# Shaping a minibinder for a Pseudomonas DUF3592 protein

A surface that mixes oily and charged side chains poses a chemical problem: a binder must cover the nonpolar groups without depriving the polar ones of hydrogen-bond partners. This site on a DUF3592 domain-containing protein from Pseudomonas is such a surface, with leucines and tyrosines lying among arginine, glutamine and lysine.

Target sequence: MKIGTFIKVGAWTAALFFGVKEILTLQSWTETSATVTTISYSRHSDSKRLGGGYYTVFIDVAYEVNGTRYTDRSSTDISLASLQTYLKLYKPGTRMKLKYDPKEPWESEVITPGWRG

Starting minibinder, 92 residues: MTPEEMLALVQEKLSPEELREFMREATRVIREEFGEDVELSVEEMAQEIAGLFMDEYVMPYEGEEQMSSEELLERFDAAYEVFKPYVREARQ

Structure prediction before any mutation:
């Protein structure tokens, strides 16, 4: 990877550094399957124009590591157009891909393709 | 909610003239969002327009009791069926 060698100073360097660090951290985490237990949403309207707002979709997921049950709450911001699709795709019972920190299994992140766009 | 019930709701919220204006404005907004060079199918456009109608006239405001996911999906599906013929007509 040559990204770090070509980055100039300033905000660009900081943004790329934090993104690379998160990718490397997740590479060290363990992948498992999690099940959606709840889904909900929050509306963020914009009265100035038609379709100007957005929705935040929340899911709670559950997974098991060495016989112990853990939960995580994940969210993503989506357009109104996507809301119907998200509620169908990520309904309770849906299996998700998740990575957790093997040293601290309560630390996790949902990594299902498409969930975050 | 059935498509028949949703049609009644659409007609309650919008006069025939207001419905034509809504369709025009919704189409403009959707094309602006996707880019003028992207051609949406009737089904894709109807889904987008149904969503805009739901957002403007049906969804609870912030601070009001929220609609369940099941009810929201039923209403989206009904709105999609109501707007699909209007999209077809608009393309003639």
């Amino acid at each position: 990877m040559k990204i770090g060698t070509f980055i100039k100073v300033g905000a660009w360097t900081a943004a790329l550094f934090f993104g690379v660090k998160e990718i490397l951290t997740l590479q060290s985490w363990t992948e498992t399957s999690a099940t959606v237990t709840t889904i909900s949403y929050s509306r963020h309207s914009d009265s100035k124009r038609l379709g100007g707002g957005y929705y935040t979709v929340f899911i709670d997921v559950a997974y098991e590591v060495n016989g112990t049950r853990y939960t995580d709450r994940s969210s993503t911001d989506i357009s109104l157009a996507s809301l119907q699709t998200y509620l169908k795709l990520y309904k309770p019972g849906t299996r998700m891909k998740l990575k957790y920190d093997p040293k601290e299994p309560w630390e996790s992140e949902v990594i299902t393709p498409g969930w975050r766009g | 909610m059935t498509p028949e019930e949703m049609l009644a709701l659409v007609q309650e919220k919008l006069s025939p003239e207001e419905l034509r204006e809504f369709m025009r404005e919704a189409t403009r907004v959707i094309r602006e969002e996707f880019g003028e060079d992207v051609e949406l199918s009737v089904e894709e456009m109807a889904q987008e327009i149904a969503g805009l109608f739901m957002d403007e006239y049906v969804m609870p405001y912030e601070g009001e009791e929220q609609m369940s996911s099941e009810e929201l999906l039923e209403r989206f599906d009904a709105a999609y069926e109501v707007f699909k013929p209007y999209v077809r007509e608009a393309r003639q």

All structures and binding outcomes here come from computational prediction, and none has been measured. Each step alters the parent sequence, meaning the best design so far. Target residues are always labelled as such, and all others belong to the binder.

## The loop and its flanking helices

The M59->E + Y61->E variant is set against the starting sequence, and its predicted binding is inferior. Two large, mostly nonpolar side chains in the loop between helices 3 and 4 become carboxylates. Neither design can be placed reliably on the target, so contacts cannot explain the loss.

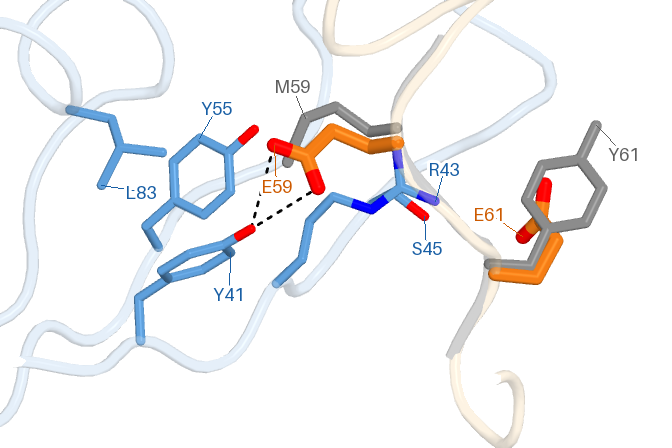
M59->E + Y61->E with target Y41, R43 and Y55, showing old side chains in gray, new ones in orange and target residues in blue. Dashes in these pictures mark polar contacts in a single prediction; only those that persist from model to model count as bonds in the text.

Under L73->Q, modelled binding is impaired. Glutamine puts a polar amide in place of a branched hydrocarbon on helix 4. There is no dependable pose to inspect, but the result suggests that this position needs nonpolar surface.

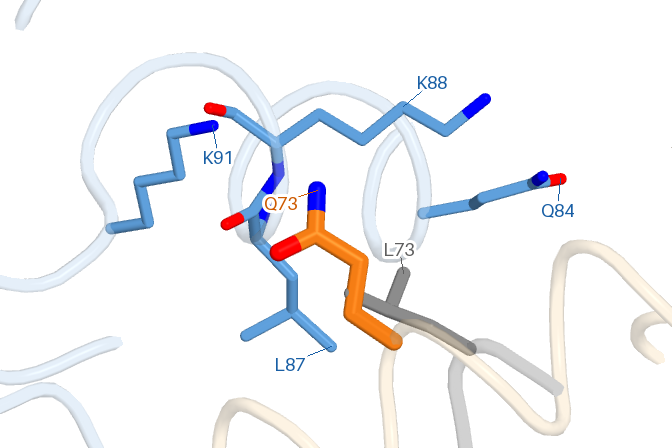
L73->Q with target Q84, L87 and K88.

Next is D55->E, and relative to the parent sequence, computed binding deteriorates. This helix 3 residue keeps its charge and grows by one methylene. Its placement is uncertain, yet we can infer that negative charge alone is not enough and that reach may matter.

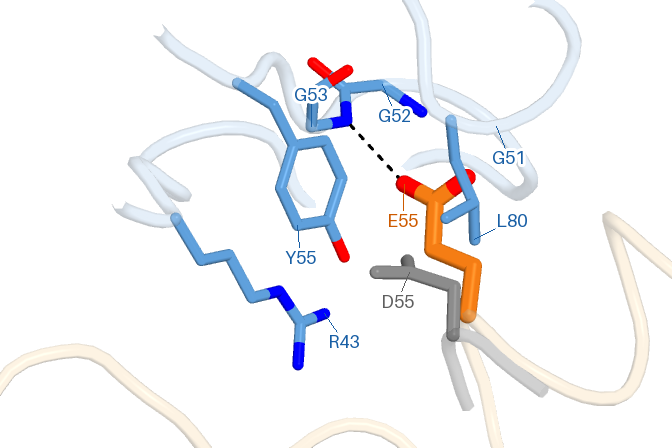
D55->E with target R43, Y55 and L80.

For E48->Q + Q66->E, predicted affinity stays level. A negative charge leaves helix 3 and another appears in the loop, conserving net charge. Without a settled pose, we cannot tell two harmless substitutions from two that cancel. The pair is not carried forward.

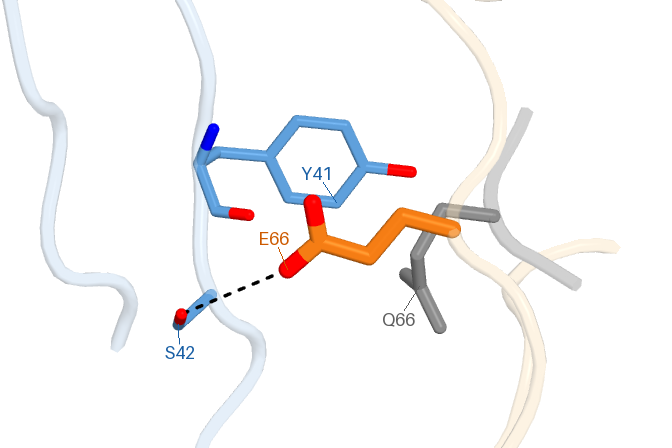
Q66->E with target Y41 and S42.

Set against the parent sequence, D55->A is predicted to be the inferior binder. Alanine suits a helix well, so the loss of the carboxylate is a likelier cause than damage to helix 3, although no trustworthy contacts are available to confirm it.

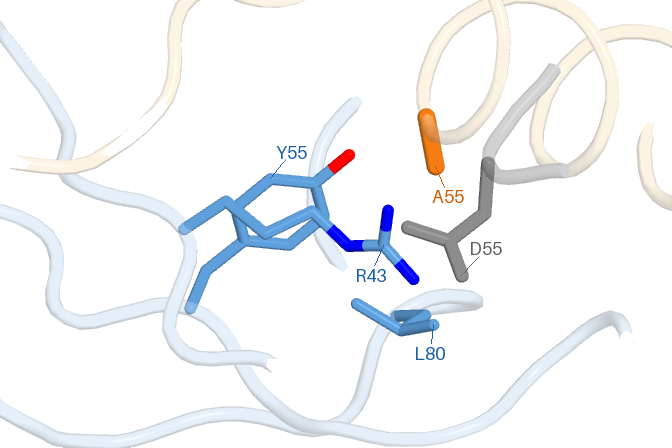
D55->A with target R43, Y55 and L80.

Binding under L52->V is expected to be impaired. Valine keeps this helix 3 position nonpolar, but it is shorter, and its branching next to the backbone is less comfortable in a helix. With the complex unresolved, either effect could be responsible.

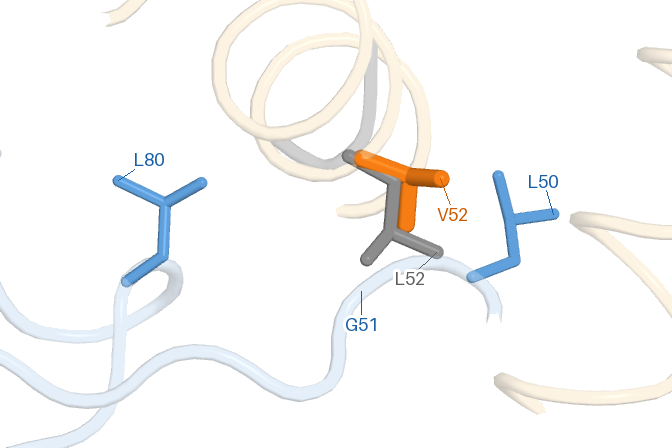
L52->V with target L50, G51 and L80.

With F76->Y, computed binding persists unchanged. The aromatic ring on helix 4 remains and gains a hydroxyl, which appears to be tolerated, though its surroundings are uncertain. The parent sequence keeps phenylalanine.

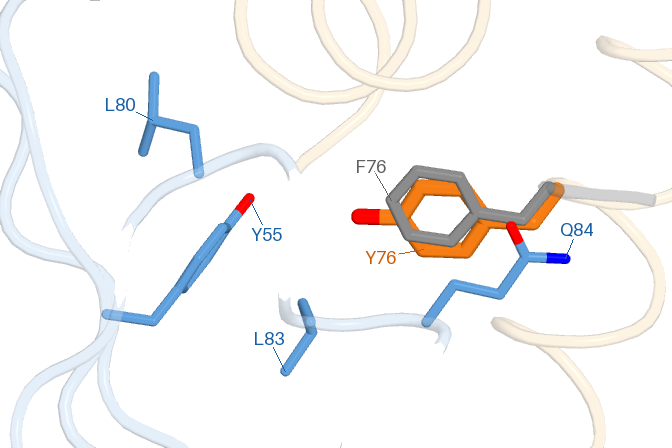
F76->Y with target Y55, L80, L83 and Q84.

For D55->Y + M67->V, modelled affinity falls. A bulky ring replaces the small acid on helix 3, while a flexible loop side chain becomes short and branched. No reliable pose emerges. The loss agrees with the other replacements of D55, but valine may contribute too.

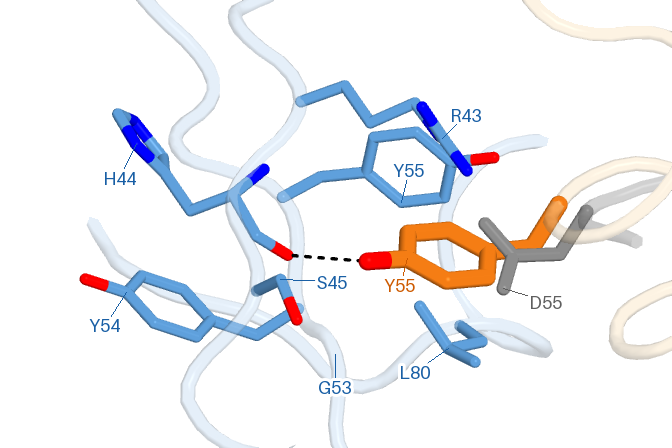
D55->Y with target R43, H44, S45 and Y55.

## Positions along helices 2, 3 and 4

The A26->I + E56->Y variant is compared with the parent sequence, and its predicted binding is inferior. Helices 2 and 3 both gain bulk, and helix 3 loses a charge. Crowding is plausible, but the placement is too uncertain to show it. The starting design remains the parent sequence.

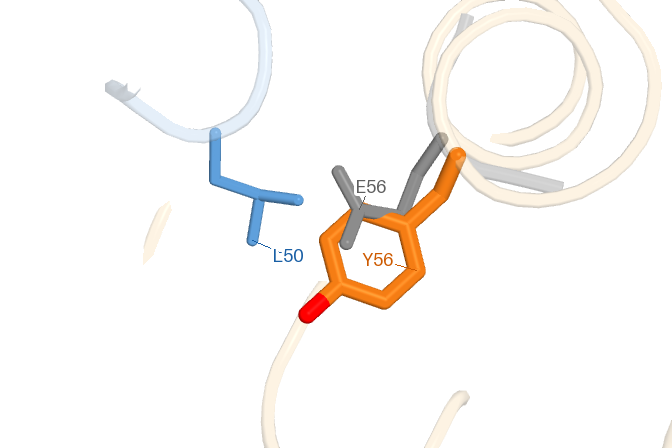
E56->Y with target L50.

Under S69->I, modelled binding is improved. The serine design has no dependable pose, whereas this variant settles onto the target with I69, on helix 4, resting against target L87. A small hydroxyl-bearing side chain offers little to an exposed leucine, and isoleucine probably helps by shielding that hydrocarbon from water. I69 is carried forward.

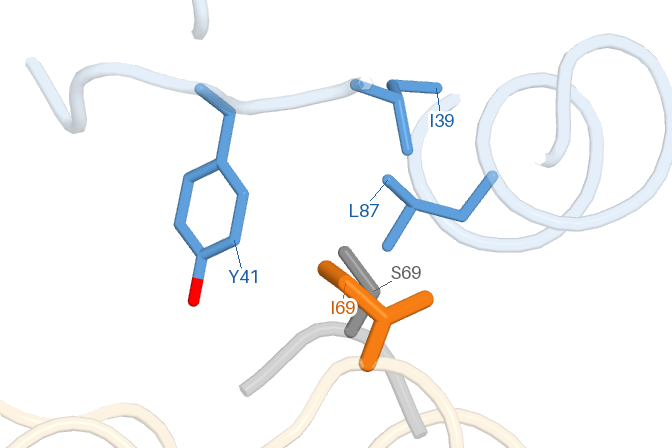
S69->I with target I39, Y41 and L87.

Next is E33->F + Q47->H, and relative to the new parent sequence, computed binding improves. On helix 3, Q47 forms hydrogen bonds with target Q84 and T85. H47 instead lies against target A81 and hydrogen-bonds to its backbone, and F76 now reaches target A81 as well. Histidine offers a flat face together with polar nitrogens, which may suit a spot where a small alanine leaves the backbone accessible.

Position 33, on helix 2, makes no lasting contact with the target in either form, but an indirect contribution cannot be excluded. Both substitutions enter the parent sequence.

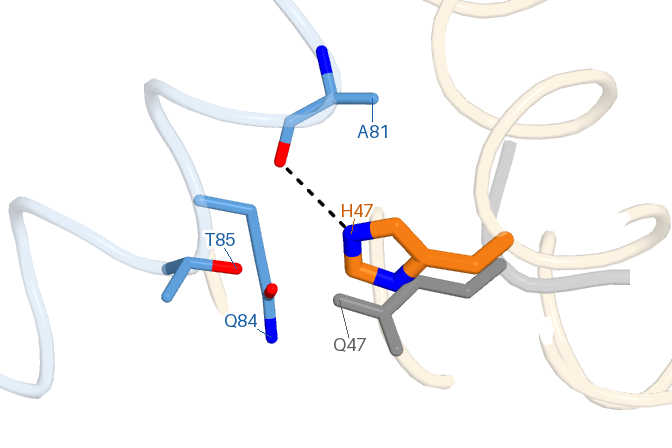
Q47->H with target A81, Q84 and T85.

## The loop and the helical faces around it

For E48->V + M59->F, predicted affinity falls sharply. In the parent sequence, E48 only grazes target A81, while M59 nestles among target Y41, R43, Y55 and L80. The variant loses its defined pose. Methionine can bend to fit an irregular surface that a rigid ring may not, although placing valine in helix 3 could also carry a cost.

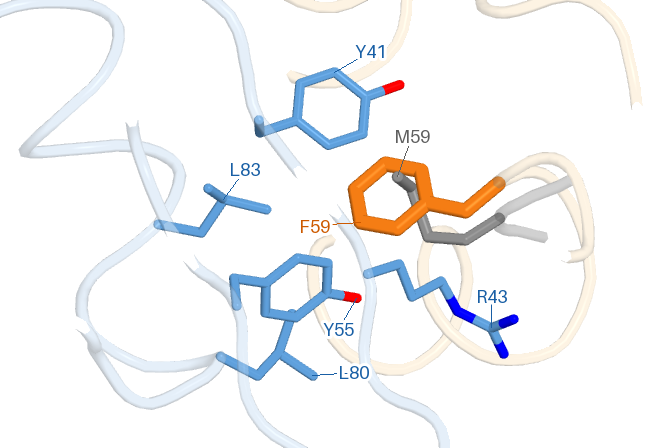
M59->F with target Y41, R43, Y55 and L80.

Set against the parent sequence, F22->A + M59->V is far inferior in modelled binding. F22 on helix 2 normally covers target L50, and alanine removes its ring. Valine is probably too short to span the target surface that M59 occupies. The variant cannot be placed reliably, and lost packing at either position could be the reason.

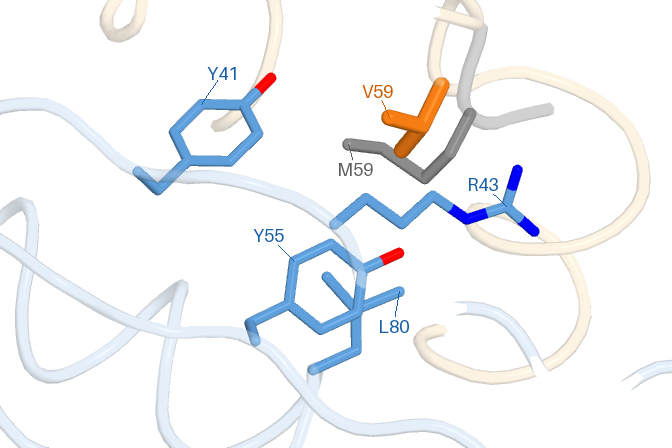
M59->V laid onto the earlier design's pose, with target Y41, R43, Y55 and L80.

Binding under A26->L + F76->I is predicted to be severely impaired. Beforehand, A26 just brushes target L50 and the F76 ring lies against target A81 and Q84. Afterwards there is no credible pose. Isoleucine lacks the broad, flat face that the tolerated tyrosine retains, and leucine may overfill the space at position 26. Both variants that enlarge A26 fare worse, but neither changes it alone.

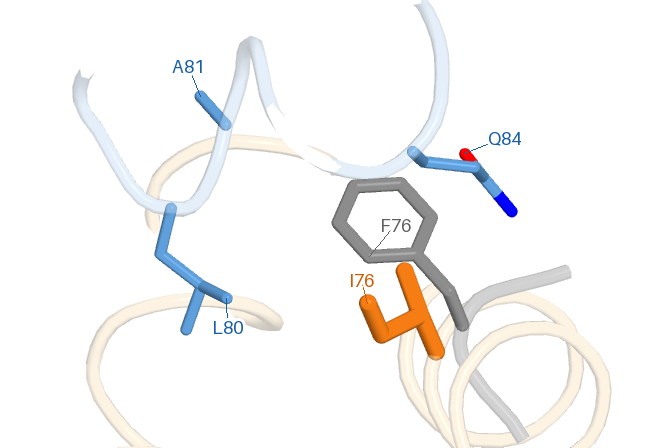
F76->I with target L80, A81 and Q84.

With F22->N + P60->D, computed binding deteriorates greatly. Asparagine is a poor chemical match for target L50, the partner of F22. P60 makes only glancing contact with target R43, but its ring restrains the loop, and aspartate removes that restraint. Offering an acid near the arginine does not rescue the pair, which has no settled position on the target.

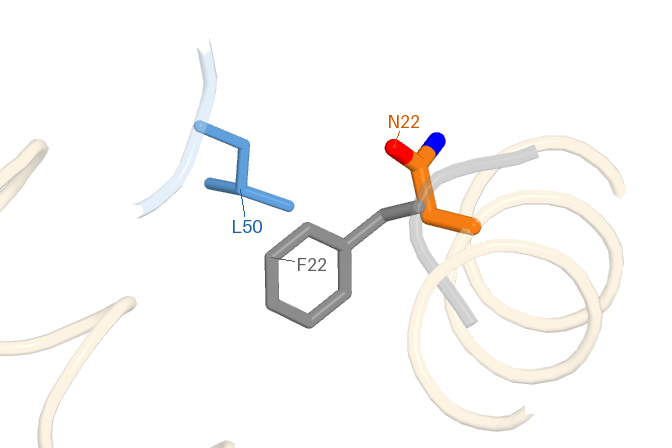
F22->N laid onto the earlier design's pose, with target L50.

For Y61->E + M67->F, predicted affinity rises substantially. Y61 skims target R43 and S45, and E61 keeps only a light touch on the arginine. M67 has no persistent target contact, whereas F67 hydrogen-bonds through its backbone to target Y41. Their neighbours gain contacts too: E62 now lies against target R43 and H44, and Q66 against target Y41.

Since the gains involve the backbone and neighbouring residues, the pair probably helps the loop settle along the target's strand. Y61->E also appears in the unfavorable first step, with a different partner and background, so neither substitution can take sole credit. Both are carried forward.

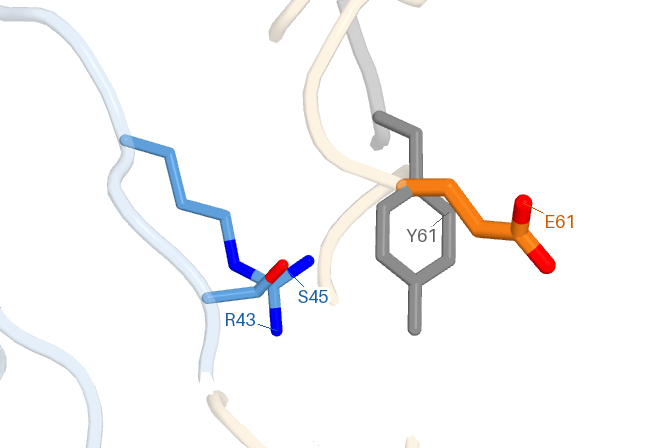
Y61->E with target R43 and S45.

The P60->W variant is set against this parent sequence, and its modelled binding is far inferior. P60 now makes a backbone hydrogen bond to target R43, while the tryptophan variant has no reliable pose. Tryptophan has the same backbone carbonyl to offer, so the likely problem is that it fails to hold the loop in shape or is too large to fit.

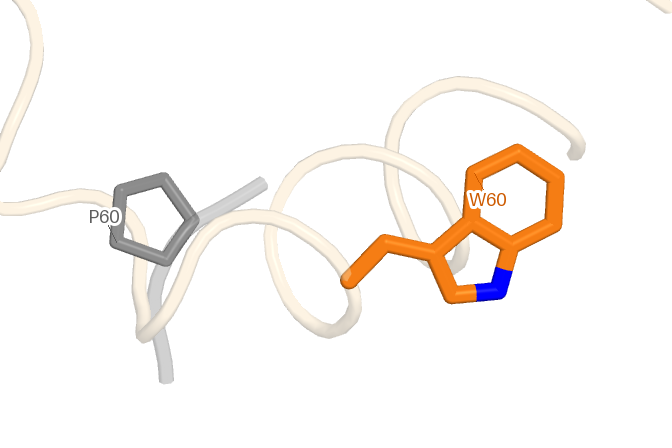
P60->W laid onto the earlier design's pose, with no target residue close enough to be drawn.

## The interface as a whole

The best design of the series carries E33->F + Q47->H + Y61->E + M67->F + S69->I. It is predicted to bind far better than the start, and its interface is modelled with confidence.

Final sequence: MTPEEMLALVQEKLSPEELREFMREATRVIREFFGEDVELSVEEMAHEIAGLFMDEYVMPEEGEEQFSIEELLERFDAAYEVFKPYVREARQ

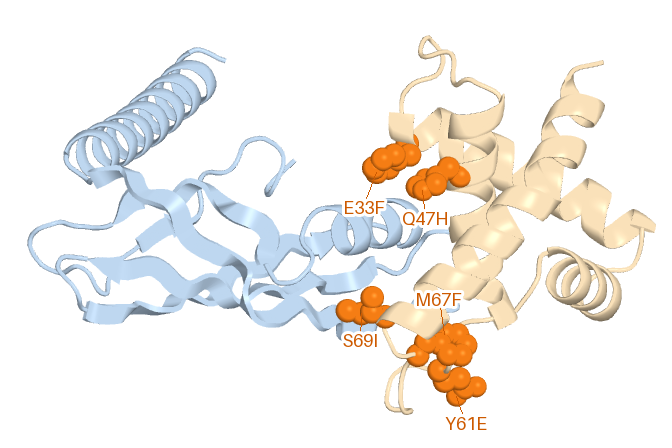
The whole final complex, with the target in pale blue, the binder in pale orange and side chains that differ from the start as orange spheres.

This complex suggests reasons for the early results. D55 forms a salt bridge and a backbone hydrogen bond with target R43, and it both touches and hydrogen-bonds to target Y55. Glutamate may overshoot this arrangement, while alanine and tyrosine cannot supply the charge. L73 lies against target Q84, L87 and K88, where glutamine would be a poorer partner for the leucine. L52 meets target L50, which valine may struggle to reach.

Along the target's helix, the predictions favor nonpolar side chains from helix 4: isoleucine at 69 against target I39 and L87, leucines at 72 and 73, and an aromatic ring at 76 against target L80, A81 and Q84. Polar contacts complete this face, with H47 and D77 hydrogen-bonding to target Q84 and D77 pairing with target K88. Around target L50, the models favor keeping F22 and L52, supported by packing from E25 and E56.

At the target's strands, the predictions favor a short acid at 55, flexible methionine at 59 and proline at 60. They also favor E61 and F67 together, in a loop that reaches target Y41 and lets E62 hydrogen-bond to target S45. They disfavor replacing D55, shortening L52, making position 73 polar and putting a bulky ring at 60. On the less direct evidence of paired substitutions, they also disfavor removing the rings at 22 and 76, enlarging A26 and exchanging M59 for a charged, rigid or shorter side chain.